# A minibinder against a ribosomal-protein-alanine N-acetyltransferase

The target was the ribosomal-protein-alanine N-acetyltransferase of *Cnuella takakiae*. Its site was a stretch of β-sheet bordered by helices and loops, which a 64-residue minibinder engaged mainly through its third helix and C-terminal tail.

Target sequence: MLYRKFTPFPDLSTERLTLRQLSEADQHEVLVLRSDNQVNKYLERAPAQSLEEAVSFIHMINANTGNGDAIYWGITITGSNKIIGAICLFNFSDKDNKCEIGYELGSPYQGKKIMMEAAQIVIAYGLRVIGLKRMDACTHKANEASVRLLEKLKFQKSAGCATTNEDFHLFSLVA

Starting binder: MTEDEIVEARLEALEEAYRELQSSPGYNEEANDRFTEAFRAFSDTNGDSDEAREVYRNYLGIIL

Here is the predicted structure of the unmutated complex.
Amino acid sequence: MLYRKFTPFPDLSTERLTLRQLSEADQHEVLVLRSDNQVNKYLERAPAQSLEEAVSFIHMINANTGNGDAIYWGITITGSNKIIGAICLFNFSDKDNKCEIGYELGSPYQGKKIMMEAAQIVIAYGLRVIGLKRMDACTHKANEASVRLLEKLKFQKSAGCATTNEDFHLFSLVA
Amino acid sequence: MTEDEIVEARLEALEEAYRELQSSPGYNEEANDRFTEAFRAFSDTNGDSDEAREVYRNYLGIIL
């Protein structure tokens, strides 16, 4: 049985990062992140075009978090309070004790090991608090940075298929 | 109804709820609630569906 009660929201911290819930105050940073062409390059989504879309996304993910269907952390450098990226656990399976992990980081913040640090604490939370036995990631074949990140996090490329799109690989971390 | 028929019916309901949500401009709380309820109803079955997981990934818009 997975523990999926995310109220109150479980903030996470590392030496330099604070992972927290989004609010409407984050709408400008969320718009920047979700409209960034480099961030969206391998995410099959339409770029966000307005603050209204950013606020809608924040409401949507907060509703899903309140229901225990997903949990979405905004990433900040501690002390800044500016959202620079995000990391999410979703597609929980109580039957198989698994979920999926997804993440994105604003272009100026890439290449600084920020997502490695954030993913390590989120994976630890998933394994120790939620009770996951397995975490999956679905990543575009051409996204070399994501593939290298997953390999450093000890995910292994799976023979299984997580998507109908052949341009994506499934990676798995088994506890 | 058999378990397989229940799983298929709930997958169809989930896909329909997603299409309704996509047809709504901006944030529609009622459509979102119907989608998440449909997703939870599917998830309560013993069914395992790449299609349902793909729908939810697309709903969040967070695929790597």

Every structure and change in binding described here was computed, not measured. All substitutions were in the binder, and target residues are identified as such.

## The third helix and its neighbours

The first mutant combined Asn46→Asp, at a loop position with no stable partner, and Leu60→Ile, where the third-helix leucine lay against target Phe90. Predicted binding went up relative to the start, making this the current lead. Asp46 formed a salt bridge to target Lys95, and Ile60 reached target Ile61 as well as Phe90. Either the charge pair or the branched side chain's fit could have helped.

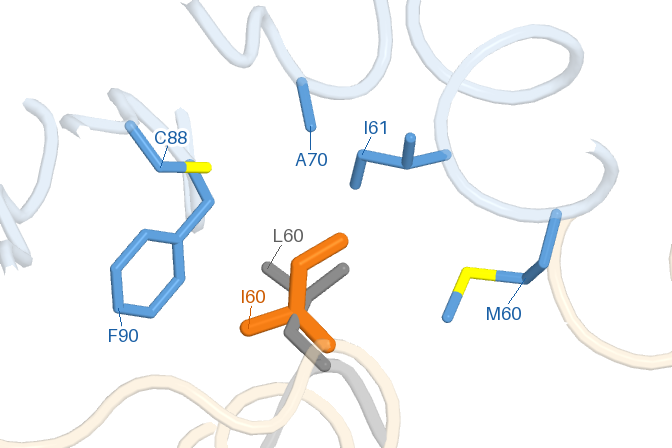
Leu60→Ile near target Met60, Ile61 and Phe90, with the old side chain gray, the new one orange and target residues blue. Throughout, dashed lines are the polar contacts of just the one model drawn; the text goes by what most predictions agree on, which may be fewer bonds.

Glu54→His replaced a residue hydrogen-bonded to target Thr163 and Thr164, and Ile63→Lys a tail residue touching target Phe168. In their presence, modelled binding appeared diminished. His54 bonded to target Glu44 and the Lys63 backbone to target Tyr103, which apparently did not repay the lost threonine bonds and hydrophobic contact.

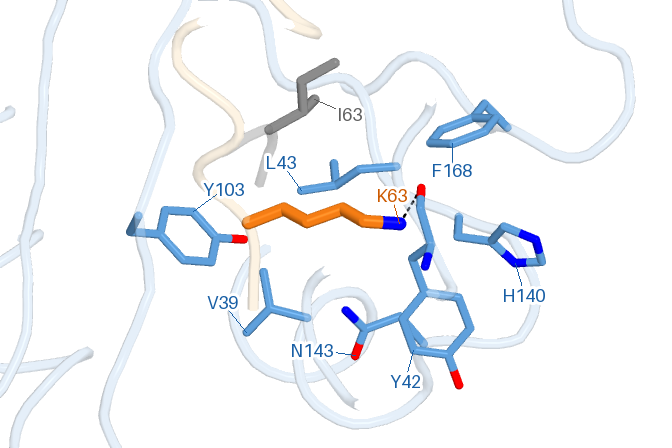
Ile63→Lys near target Tyr103 and Phe168, with the old binder laid onto the new pose.

Phe39→Val changed a second-helix residue that grazed target Asn91, while Tyr59→His changed one that rested on target Met60 and bonded to target Asn64. Given both, the mutant was expected to fall short of the current lead. His59 kept only the methionine contact, and shrinking Phe39 may also have loosened the binder's own core.

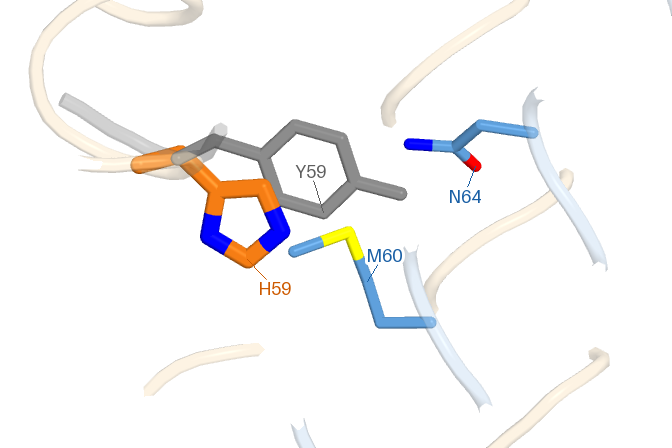
Tyr59→His beside target Met60 and Asn64.

Arg53→Gln, Glu54→Asp and Arg57→Asn shortened neighbours on the third helix. Arg53 had met target Asn91, Glu54 the target threonines, and Arg57 target Phe90, Cys138, Ala162 and, through a salt bridge, Glu100. The set was expected to weaken the complex severely. The mutant could not be placed reliably, suggesting that reach or charge mattered somewhere in this group.

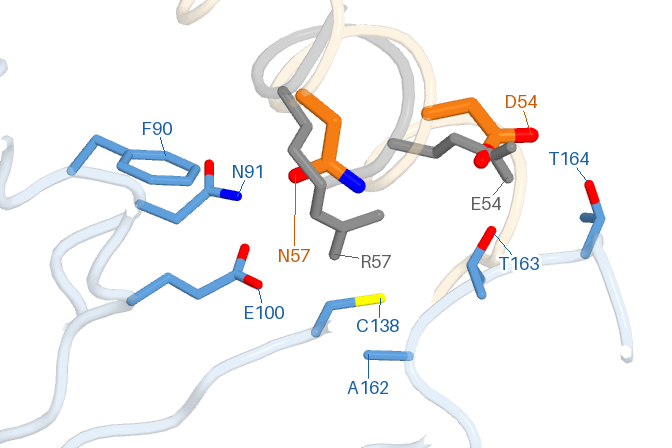
Arg57→Asn and Glu54→Asp near target Glu100, Thr163 and Thr164, with the mutant laid onto the earlier pose.

## The helical rim and the C-terminus

Next came Glu3→Asp, away from the interface, with Tyr27→Ala and Leu64→Gln. Tyr27 had covered target Ser56, His59 and Met60, and Leu64 had nestled among target residues including Tyr103, Ala137 and Leu150. Predicted binding rose, and all three were carried forward. Ala27 met target Glu52 and Glu53, while binder Glu29 and Asn32 gained hydrogen bonds to the same helix, perhaps because the ring was gone. Gln64 bonded to the backbone of target Tyr103, another possible contribution.

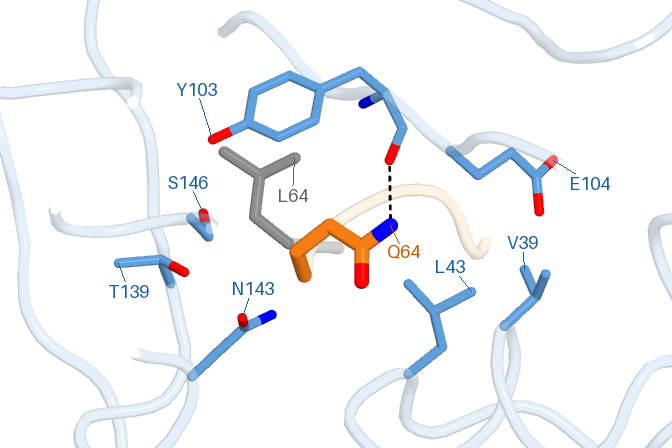
Leu64→Gln near target Tyr103, Thr139 and Asn143.

## The end of the third helix

Gly47→Pro altered a loop residue with no lasting contact, and Ile60→Leu one touching target Ile61, Tyr72 and Cys88. With this pair, computed binding appeared reduced. Leu60 shifted to target Met60 and Phe90, with a backbone bond to target Arg34. That fit may have been poorer, or proline may have strained the loop.

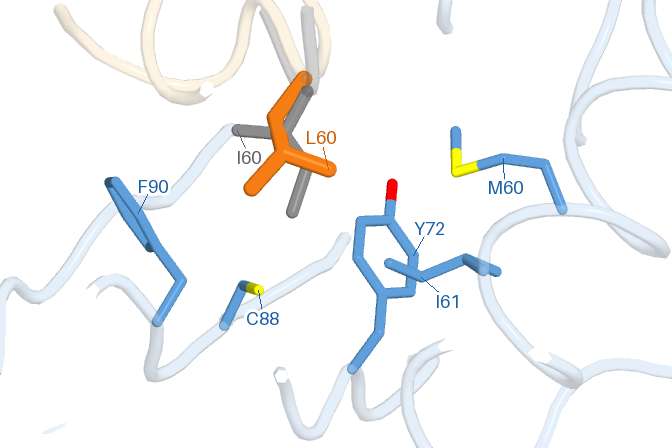
Ile60→Leu among target Met60, Ile61, Tyr72, Cys88 and Phe90.

Gly47→Pro recurred with Asn28→Asp and Asn58→Lys. Of the old residues, only Asn28 even brushed the target, at Ser56. This mutant was expected to bind less well than the current lead. Lys58 just reached target Glu44 and binder Phe39 left target Asp69, but the contacts explained little. The proline, shared with the previous mutant, was a plausible cause.

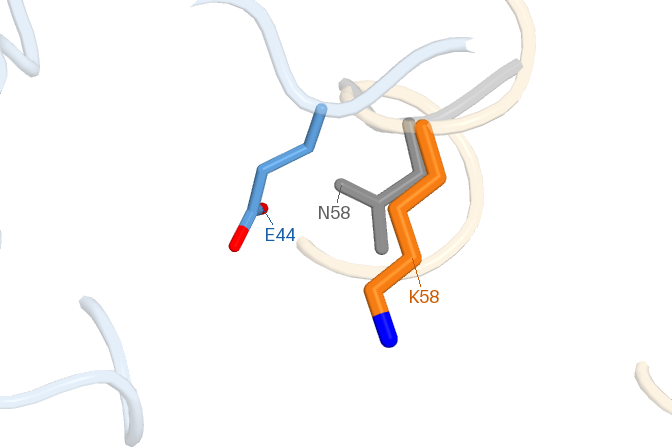
Asn58→Lys beside target Glu44.

Ile60→Leu, again replacing the partner of target Ile61, Tyr72 and Cys88, was paired with Ile63→Gly, which removed the side chain against target Phe168. The pair was expected to leave the complex about as stable, and the current lead stayed. Leu60 shifted as before, and Gly63 bonded backbone to backbone with target Tyr103. The effects may have been small or may have cancelled.

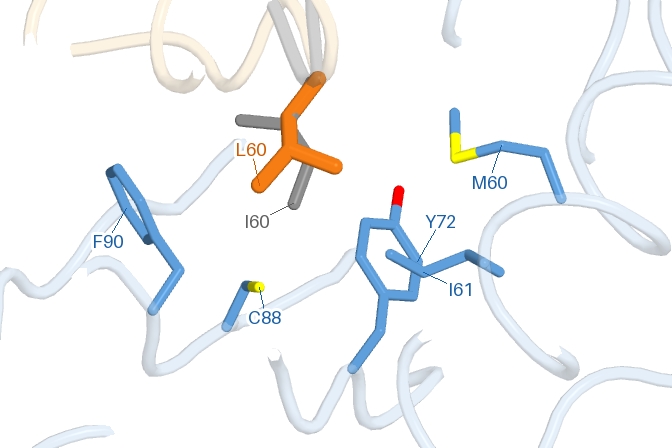
Ile60→Leu with target Met60, Ile61 and Phe90 nearby.

Tyr59→Ser, Ile60→Gln and Ile63→Met changed the partners of target Met60, the target Ile61 patch and target Phe168, respectively. Predicted binding went down. Met63 kept its contact, but Ser59 had none, Gln60 made only a backbone bond to target Arg34, and binder Ile62 lost several neighbours. Small or polar side chains probably covered this greasy surface poorly.

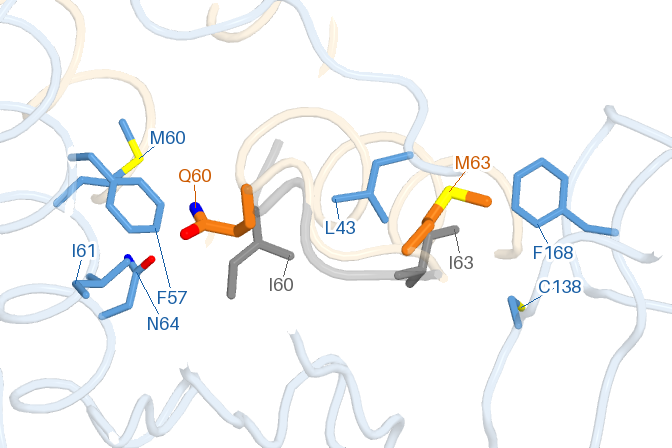
Ile60→Gln and Ile63→Met near target Met60, Ile61 and Phe168.

## The tail and the surfaces around the sheet

Glu54→Ser, Gly61→Ala and Gln64→Tyr came together. Glu54 had bonded to target Thr164, the Gly61 backbone to target Arg45, and Gln64 to target Tyr103, His140 and Asn143. In their presence, modelled binding appeared greatly diminished. Ala61 kept its backbone bond, but Ser54 and Tyr64 only skimmed the target, so the lost polar anchors were the likely cost.

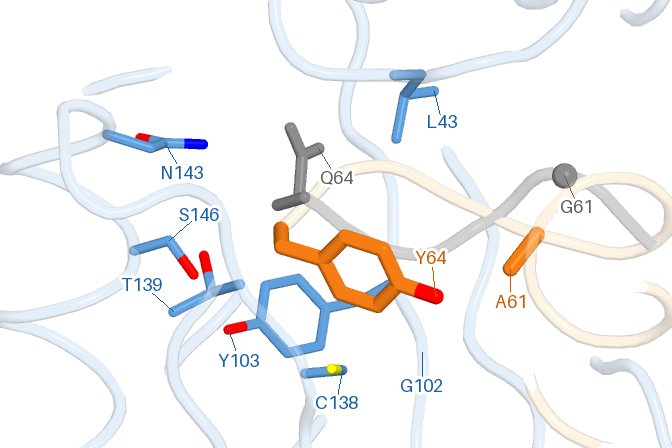
Gln64→Tyr and Gly61→Ala near target Tyr103, Thr139 and Asn143.

Glu15→Ala, Ala31→Leu and Asn58→Lys changed one position in each helix, none in regular contact with the target. Given these, the mutant was expected to surpass the current lead, and it took over. Lys58 grazed target Glu44, and binder Arg57 settled against target Glu100. These modest changes left the gain largely unexplained, though charge complementarity or helix stability may have contributed.

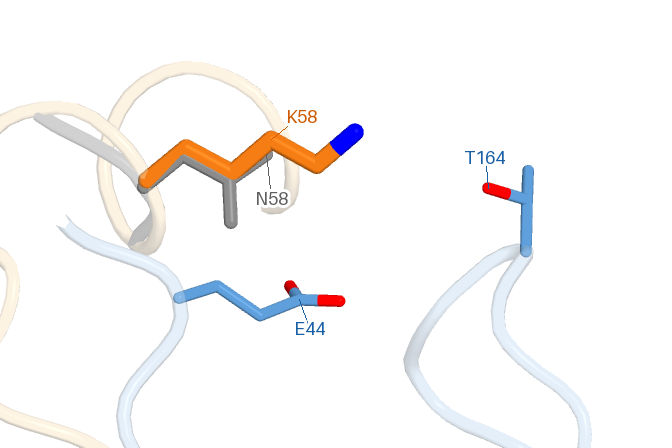
Asn58→Lys near target Glu44 and Thr164.

Tyr59→Phe removed the hydroxyl from the ring on target Met60, and Ile63→Gly removed a side chain by then touching target Phe90, Cys138 and Phe168. The pair was expected to strengthen the complex and was kept. Phe59 stayed on the methionine, Gly63 made only glancing contacts, and binder Gln64 gained packing and a backbone bond with target Thr139. A more flexible tail may have seated its end better.

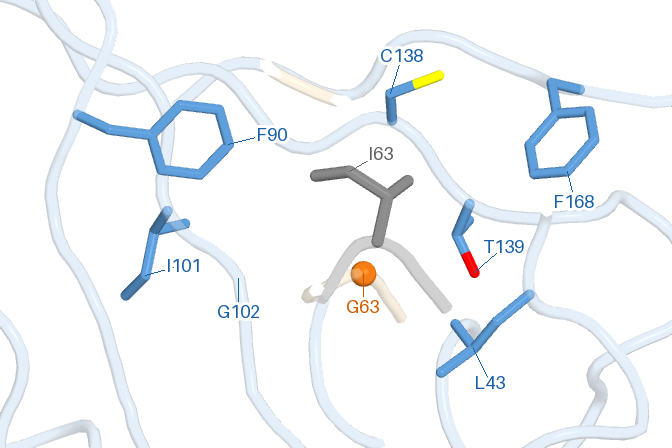
Ile63→Gly among target Phe90, Cys138, Thr139 and Phe168.

Ile62→Gln replaced a side chain lying across target Tyr72, Ala86, Cys88 and Gly102 through Glu104, while Gln64→Arg replaced a residue bonded to target Ile101, Thr139 and His140. Predicted binding fell. Gln62 found hydrogen bonds to target Tyr103 and Glu104 but covered less of the sheet, and Arg64 made only faint contacts. Either change could have loosened the tail.

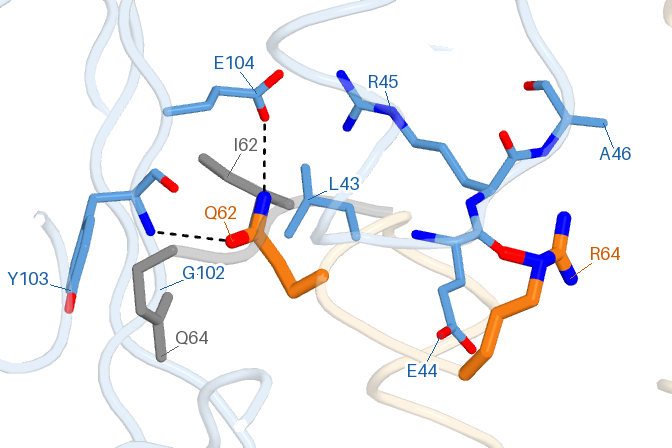
Gln64→Arg and Ile62→Gln near target Leu43, Glu44, Tyr103 and Glu104, with the old binder laid onto the new pose.

## Between the target's helix and sheet

Asp4→Glu and Phe42→Leu, both off the interface, accompanied Ile60→Leu, where the isoleucine touched target Ile61. With these present, computed binding appeared weaker. Leu60 again moved to target Met60 and Phe90, and binder Ile62 lost part of its footing on the sheet. Leucine may have displaced the tail, although it was never tested alone.

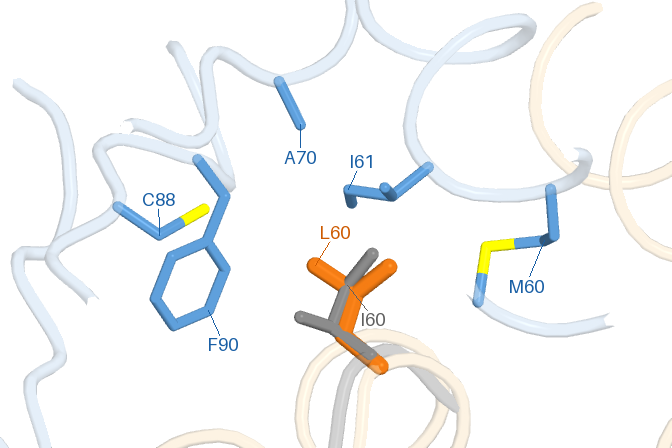
Ile60→Leu near target Met60, Ile61, Cys88 and Phe90.

Tyr56→Gln removed a ring that bonded to target Asn64 and leaned on target Phe90 and Asn91. Gly61→Tyr added one where the backbone met target Arg45. Given both, the mutant was expected to fall far short of the current lead. No dependable bound arrangement emerged, so lost packing and crowding at the start of the tail remained conjectures.

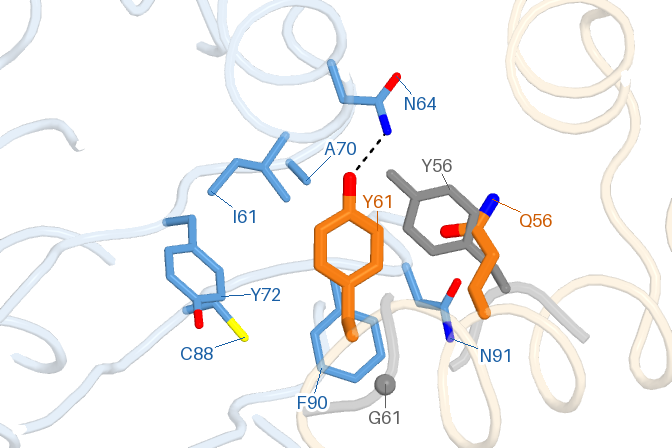
Gly61→Tyr and Tyr56→Gln near target Asn64, Tyr72, Phe90 and Asn91.

Glu12→Asp, clear of the target, came with Thr36→Met and Asp50→Pro. Thr36 had bonded to target Asn64, and Asp50 had brushed target Cys161. Together they were expected to weaken the complex. Met36 lay against target Ala63 and Asn64 without the hydrogen bond, and Pro50 grazed target Ala162. The missing bond or the proline's rigidity could have been responsible.

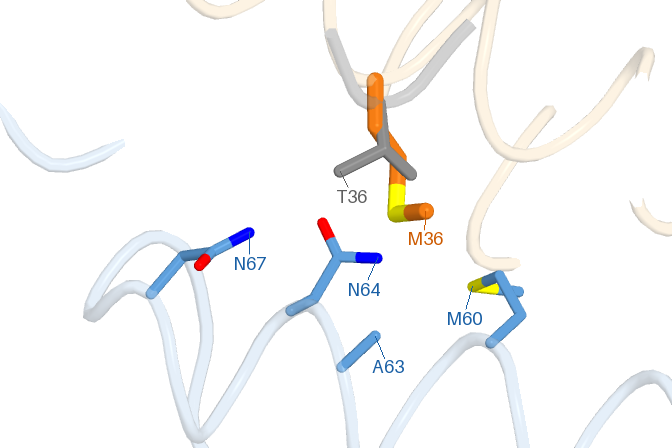
Thr36→Met beside target Met60, Ala63, Asn64 and Asn67.

## The whole interface

The best design was the one completed by Tyr59→Phe and Ile63→Gly. It also carried Glu3→Asp, Glu15→Ala, Tyr27→Ala, Ala31→Leu, Asn46→Asp, Asn58→Lys, Leu60→Ile and Leu64→Gln. Its predicted binding was far better than the start's, and its interface was confidently modelled.

Final binder: MTDDEIVEARLEALAEAYRELQSSPGANEELNDRFTEAFRAFSDTDGDSDEAREVYRKFIGIGQ

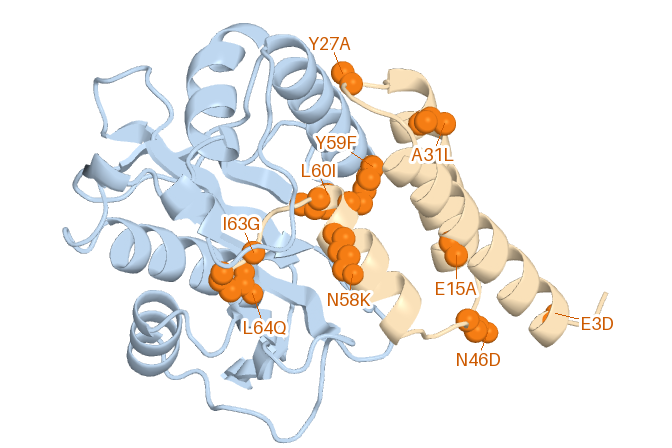
The final complex, with the target pale blue, the binder pale orange and side chains that differ from the start as orange spheres.

Because substitutions always came in groups, the preferences at single positions were inferences. The predictions favored a hydrophobic centre: Tyr56 against target Phe90, a phenyl ring at 59 against target Met60, isoleucine at 60 against target Ile61, and Ile62 across the sheet. Around it they favored polar anchors of suitable reach, with Arg57 to target Glu100, Glu54 to target Thr163 and Thr164, and Thr36 to target Asn64. They also favored a small residue at 27 and a supple tail, with glycines at 61 and 63 and Gln64 bonding to the target backbone.

The predictions disfavored mutants that shortened residues 53, 54 and 57, put small or polar side chains in the hydrophobic centre, added bulky ones at 61 or 64, or placed proline at 47 or 50.